Interviewer: What chemical problem does this site pose?

Designer: The target, a WH2 domain-containing protein from Agaricomycetes, presents a mostly helical surface where greasy side chains lie beside charged and polar ones. A binder has to cover the former without stranding the latter away from water. Every structure here is computed, and every verdict on binding comes from a prediction of the interface, not a measurement.

Interviewer: The target's sequence is: MPSKLAFLQALIIELGLYTSMPSLPNSLRAAKAVLKSQVFLNVRDYLAVRQQGVDALREVMHPSRSALMREIRGGKKAPRKTVKDRGLDVLLVTCYR

The starting binder, an 84-residue minibinder, is: MSEFEEFVEEMKEQIIKEFERFMKSVENLSKDDKTNLFYGYFTLNAAYLRFLLEENGFSEKEIKKVLKKAEKDFERYLKREKKQ

The predicted pose of the binder on its target:
């Protein structure tokens, strides 16, 4: 059972990416690729803004991975090593098992 | 009500409110696909709530208790809405 896949699919939908896609990604690899290539979003911003909807979420997204990493580096916390080791999709949502 | 309990209740209310929007956005999918996404959404929010509580310095004991209660409350709400 693809709880991990369904998890990432739900996130893709919530971030408004599904409306610009022909179909939801049907594998973990495809779902991760969509998120890693299109979403540069600090977890704290996601938390603060998600209830306002997809338009608000898009406004707090960064234009690039570099821009996101600059923000994270400037406001570092102890868990940064774990987040960095897992890539940008971990920054959006913590490790789910 | 403590600051912790208020925070948790606010998060639970937001999760339920957003659930209706989430399910509407995928209403065109088959019933089986919507059921899988329903559980995916719940799982996303449970992991999210855990992460948020950890980042705010709550203990594992407090977090475990809150997540167990939130799971029960969410399941009761969903049974009322879905009748399944």
């Amino acid at each position: 059972m693809p709880s991990k896949l369904a998890f990432l699919q739900a996130l893709i939908i919530e971030l408004g990416l599904y409306t610009s896609m022909p179909s939801l990604p049907n594998s973990l690899r495809a779902a991760k690729a969509v998120l890693k290539s299109q979403v540069f979003l600090n977890v704290r911003d996601y938390l603060a803004v998600r209830q306002q909807g997809v338009d608000a979420l898009r406004e707090v997204m960064h234009p690039s991975r570099s821009a996101l990493m600059r923000e994270i580096r400037g406001g570092k916390k102890a868990p940064r090593k774990t987040v960095k080791d897992r890539g940008l999709d971990v920054l959006l949502v913590t490790c789910y098992r | 009500m403590s600051e912790f309990e208020e925070f948790v209740e606010e998060m639970k209310e937001q999760i339920i409110k957003e659930f209706e929007r989430f399910m509407k956005s995928v209403e065109n999918l088959s019933k089986d696909d919507k059921t899988n996404l329903f559980y995916g959404y719940f799982t996303l929010n449970a992991a999210y709530l855990r992460f948020l509580l950890e980042e705010n310095g709550f203990s594992e004991k407090e977090i475990k208790k809150v997540l167990k209660k939130a799971e029960k409350d969410f399941e009761r709400y969903l049974k009322r809405e879905k009748k399944q």

Each design mutates the template, meaning the best binder so far. What does I15V do in the binder's first helix?

Designer: Predicted binding stays about the same. Valine is one carbon shorter, but neither binder settles into a reliable position on the target, so there are no contacts to compare.

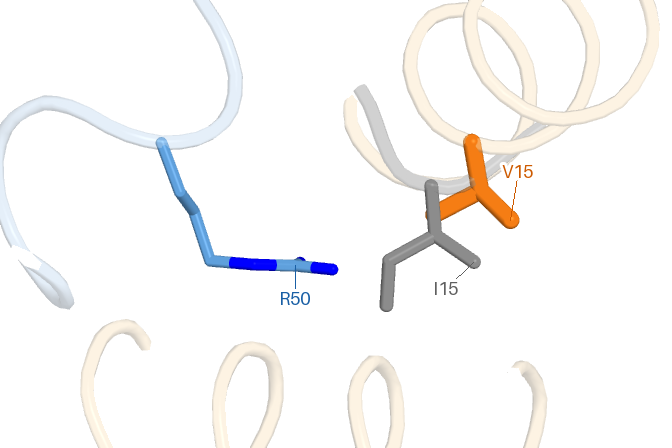
I15V near target R50, with the old side chain in gray, the new one in orange and target residues in blue. In every panel, a dashed line is a polar contact in that particular model; the discussion ignores those that don't recur across predictions.

Interviewer: And N45H, in the second helix?

Designer: It is predicted to impair binding. A small amide becomes a bulkier ring, but with the placement still uncertain, no contact explains the loss.

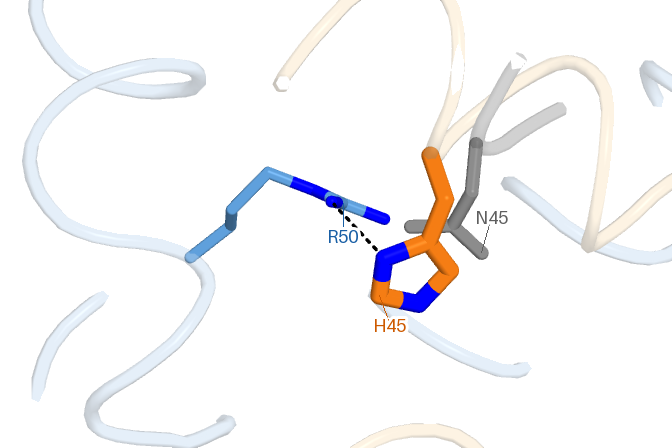
N45H beside target R50.

Interviewer: What about I15Q with L37F, one in each helix?

Designer: The pair is predicted to impair binding. One hydrophobic side chain turns polar and another grows aromatic. The binding mode remains unresolved, and neither mutation can be singled out.

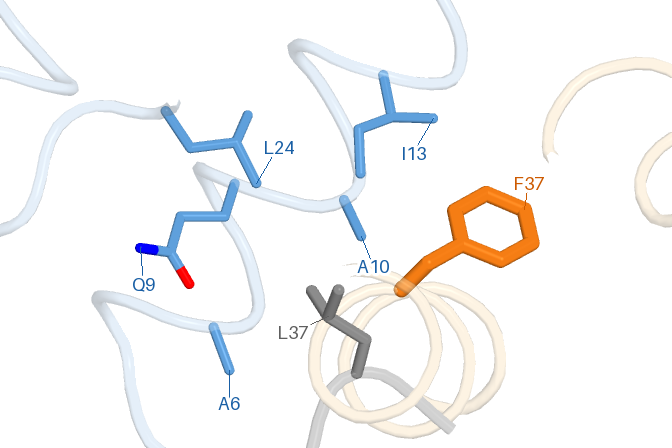
L37F with target A6, Q9, A10, I13 and L24.

Interviewer: How does A47F fare, in the second helix?

Designer: Predicted binding hardly moves. Adding a large ring leaves the binder without a definite seat, and the starting sequence remains the template.

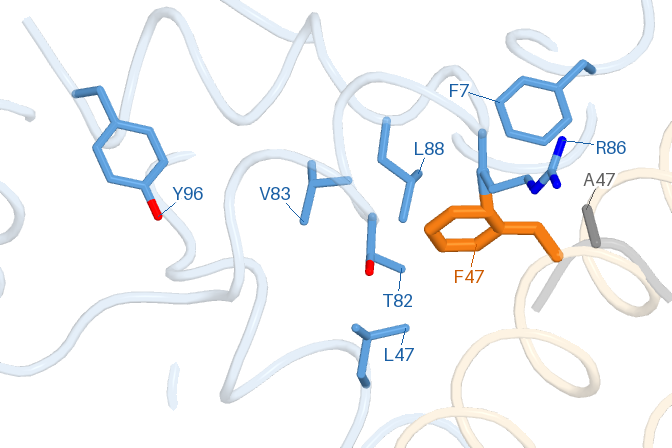
A47F with target F7, L47, R86 and L88.

Interviewer: And G40A with A47I, in that same helix?

Designer: Together they are predicted to improve binding, and this design becomes the template. The binder now has a defined position: its A40 rests against target P2 and A6, and its I47 against target F7 and R86. Alanine generally steadies a helix better than glycine, and isoleucine adds nonpolar reach. Either or both could be responsible.

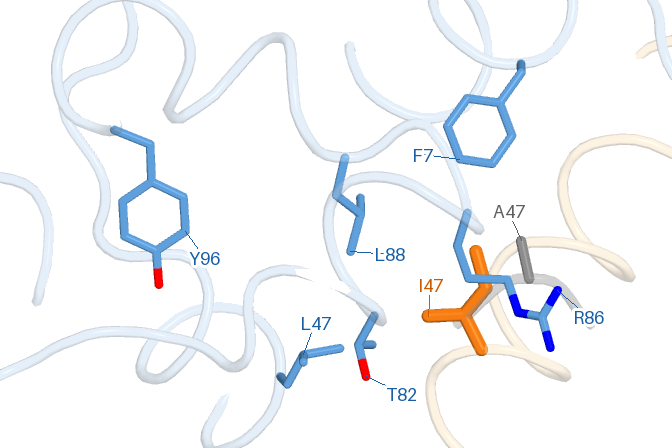
A47I with target F7, R86 and L88.

Interviewer: What comes of Y39F with E55Q, also in the second helix?

Designer: They leave predicted binding much as it is. Binder F39 lies against target P2, as the tyrosine does. Q55 gives up the glutamate's salt bridge to target R44, which suggests that this charge pair contributes little.

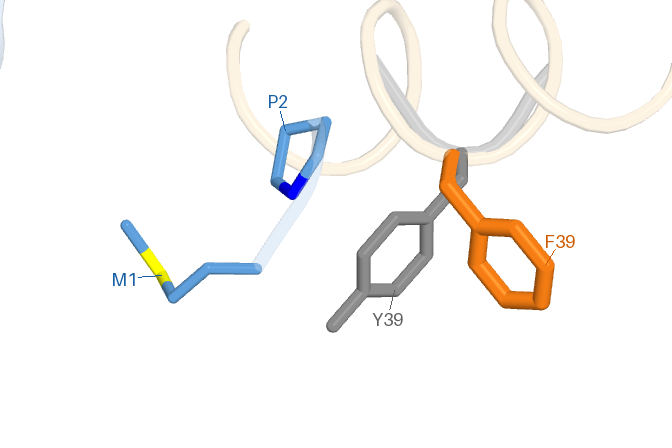
Y39F beside target M1 and P2.

Interviewer: What about F51W, along that helix?

Designer: No real change in binding is predicted. Tryptophan keeps the contact with target L47 and also reaches target A48, so there seems to be room for a bigger ring but no reward.

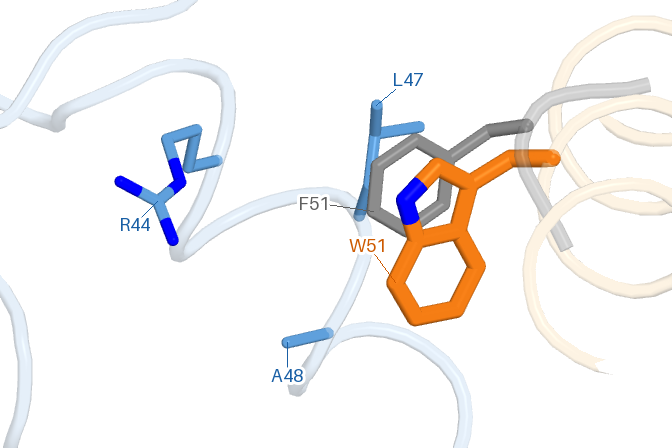
F51W with target R44, L47 and A48.

Interviewer: And L29W, in the connecting loop, with I47E?

Designer: That combination is predicted to impair binding severely, and the binder loses its defined position. In the template, L29 only grazes target Y18 and L24, while I47 sits against target F7 and R86. Glutamate might pair with the arginine, but a charge beside phenylalanine is probably costly. The bulky tryptophan could also be at fault.

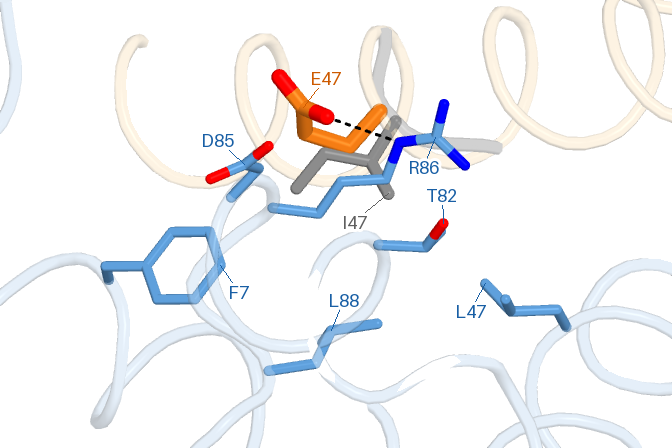
I47E with target F7, D85, R86 and L88.

Interviewer: What does Y48R do in the second helix?

Designer: It is predicted to impair binding sharply. Binder Y48 lies against target L47, R50 and Q51 and hydrogen-bonds to that glutamine. With arginine, no dependable arrangement survives. Losing the ring and bringing positive charge near target R50 may both hurt.

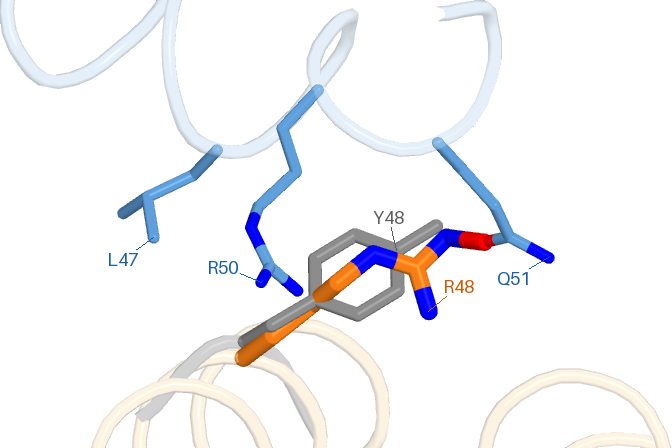
Y48R with target L47, R50 and Q51.

Interviewer: And Q14D, in the first helix?

Designer: The prediction for binding is essentially unchanged. The shorter aspartate only brushes target Q51, where glutamine makes fuller contact, so that contact looks dispensable.

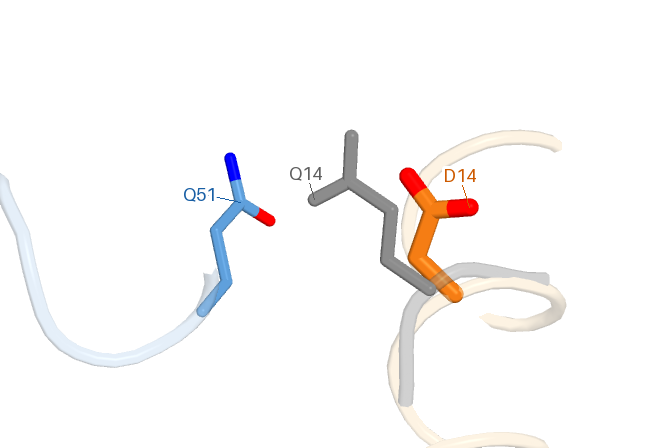
Q14D beside target Q51.

Interviewer: What about Y48L?

Designer: Leucine is predicted to impair binding, and the placement again becomes uncertain. It has neither the tyrosine's broad face for target L47, R50 and Q51 nor a hydrogen-bonding group. Being hydrophobic is apparently not enough here.

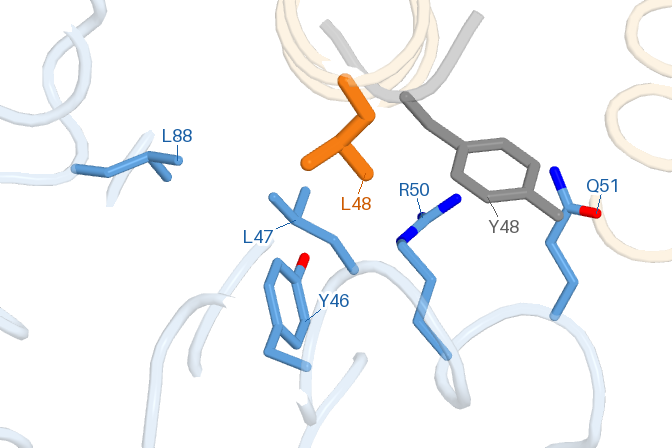
Y48L with target L47, R50 and Q51.

Interviewer: How does Y39F do alone?

Designer: Binding is predicted to hold steady. Contact with target P2 becomes lighter, but the hydroxyl seems unnecessary in this template, which keeps Y39.

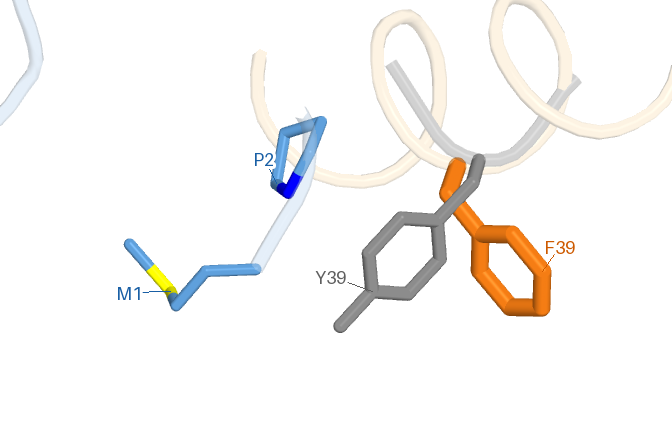
Y39F with target M1 and P2.

Interviewer: And E18S, in the first helix?

Designer: Serine is predicted to improve binding, and it joins A40 and I47 in the template. The glutamate just skims target Q51, and the serine has no consistent target contact in this design, so contacts don't explain the gain. Removing a charge from the edge of the interface may help.

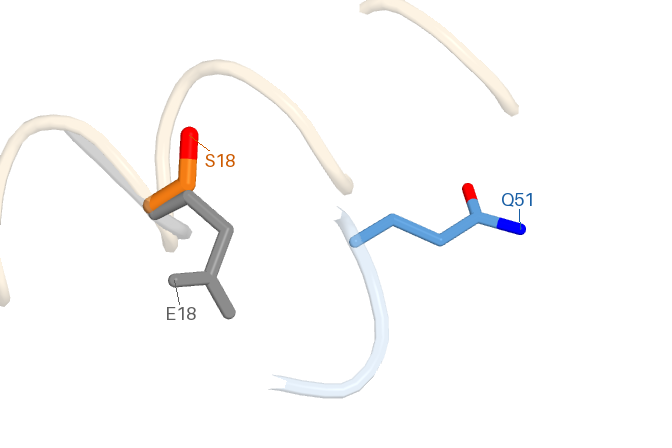
E18S near target Q51.

Interviewer: What happens with F22Y, further along that helix?

Designer: The added hydroxyl is predicted to impair binding. The ring still meets target A10 and I13, but a polar group may be unwelcome on that nonpolar patch. Elsewhere, binder Y39 loses its contact with target M1, including a hydrogen bond to the backbone.

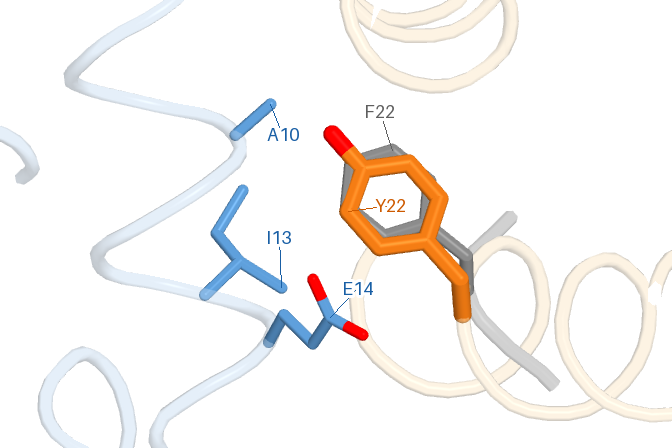
F22Y with target A10, I13 and E14.

Interviewer: And F22I?

Designer: This mutation is predicted to impair binding greatly. Isoleucine leaves target A10 and I13 and touches target E14 instead. A short, branched side chain seems unable to cover the patch as the flat ring does.

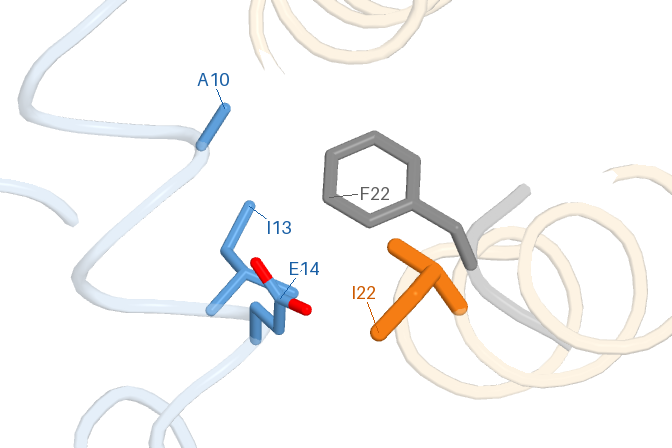
F22I with target A10, I13 and E14.

Interviewer: What about F22L with Y48E?

Designer: These two are predicted to impair binding. Binder L22 keeps target I13 but loses A10. Binder E48 forms a salt bridge with target R50 and a hydrogen bond to Q51, yet gives up target L47. Binder L44 also gains target Y46, while Y39 leaves target M1. The new polar contacts apparently don't repay the losses, though the cost can't be divided between the mutations.

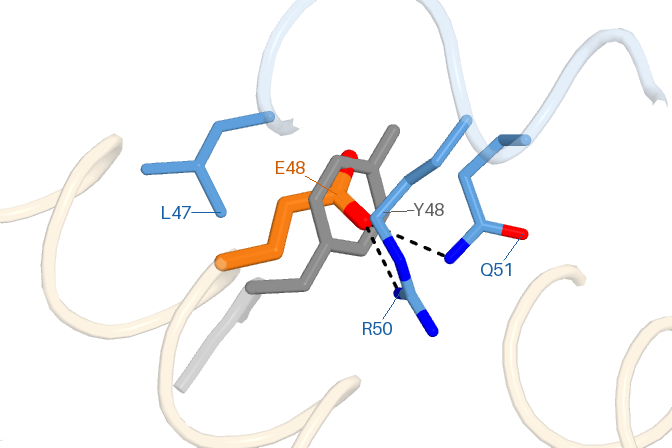
Y48E with target L47, R50 and Q51.

Interviewer: And Q14D with L44F, one in each helix?

Designer: The pair is predicted to impair binding heavily. Binder position 14 makes only glancing contact with target Q51 either way. Binder F44 retains the leucine's contacts with target F7, A10 and L11, and adds L88. Since Q14D alone is neutral in an earlier template, crowding by the ring is the likelier cause. More contacts need not mean a better fit.

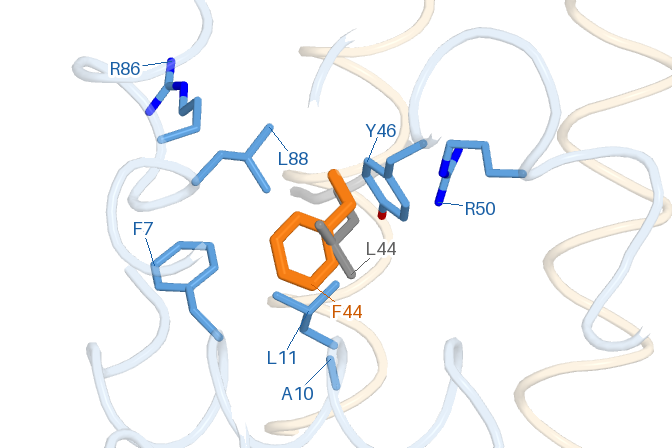
L44F with target F7, A10, L11 and L88.

Interviewer: What does I47A do?

Designer: Restoring alanine is predicted to impair binding drastically. It no longer reaches target F7 and R86, and binder Y39 comes away from target M1 and P2. Because A40 is still present, this isolates the isoleucine, which appears to anchor the helix.

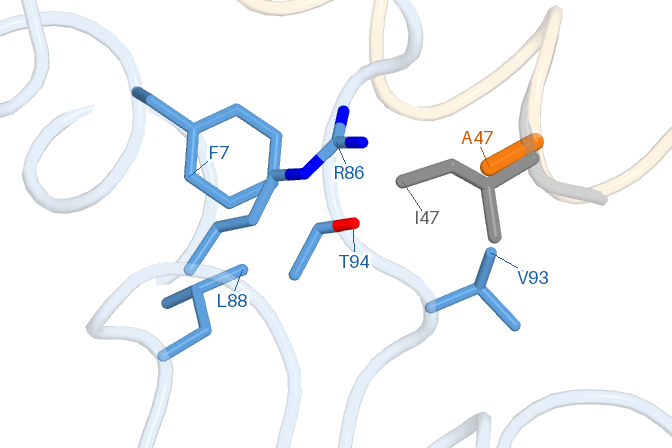
I47A with target F7, R86 and L88.

Interviewer: And Y48W?

Designer: Tryptophan is predicted to improve binding substantially and enters the template. It keeps the contacts with target L47, R50 and Q51 and adds a hydrogen bond to the backbone of target L47. Binder Q14 also settles against target Q51, and binder Y41 hydrogen-bonds to target E14. A broad ring with its own NH donor plausibly suits this partly polar surface better than tyrosine, leucine or either charged residue.

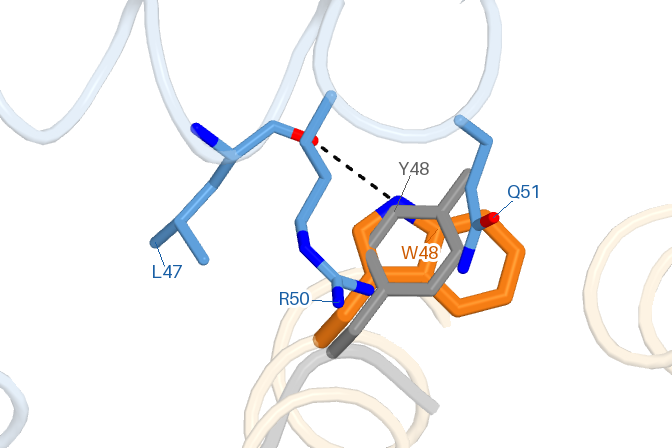
Y48W with target L47, R50 and Q51.

Interviewer: Which design is best overall?

Designer: That one, carrying E18S, G40A, A47I and Y48W. Its predicted binding is far better than the starting binder's, and its interface is modelled with confidence. Its sequence is: MSEFEEFVEEMKEQIIKSFERFMKSVENLSKDDKTNLFYAYFTLNAIWLRFLLEENGFSEKEIKKVLKKAEKDFERYLKREKKQ

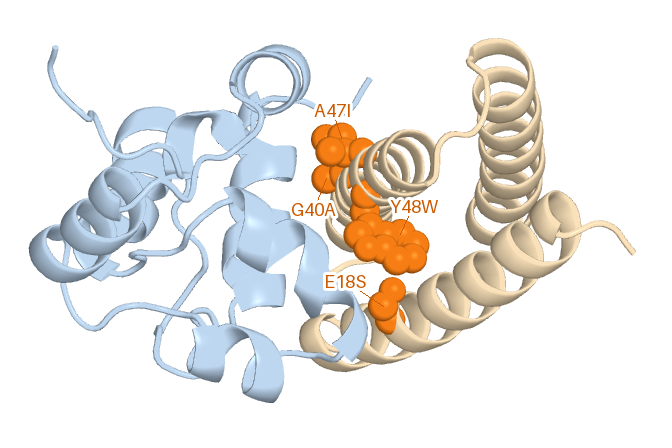
The final complex, with the target in pale blue, the binder in pale orange and the side chains that differ from the start as orange spheres.

Interviewer: So what does this target want from a binder?

Designer: The predictions favor a closely fitted hydrophobic core, supplied mostly by the binder's second helix. That means isoleucine at 47 against target F7 and R86, and probably leucine at 44 against target F7, A10 and L11. Alanine at 40 fits against target P2 and A6, though its separate contribution is unknown. From the first helix, phenylalanine at 22 is favored over target A10 and I13.

At position 48 they favor a large aromatic that can donate a hydrogen bond, tryptophan above all. Polar contacts surround it in the final model: binder S18 now hydrogen-bonds to target Q51, binder R21 to that residue's backbone, and binder N45 to target R50 and Q51.

Binder positions 14, 39, 51 and 55 look tolerant of the mutations tried. The predictions argue against shrinking 47, replacing the phenylalanine at 22, or putting arginine or leucine at 48. Less certainly, they also warn against extra bulk at 44 and a charge at 47.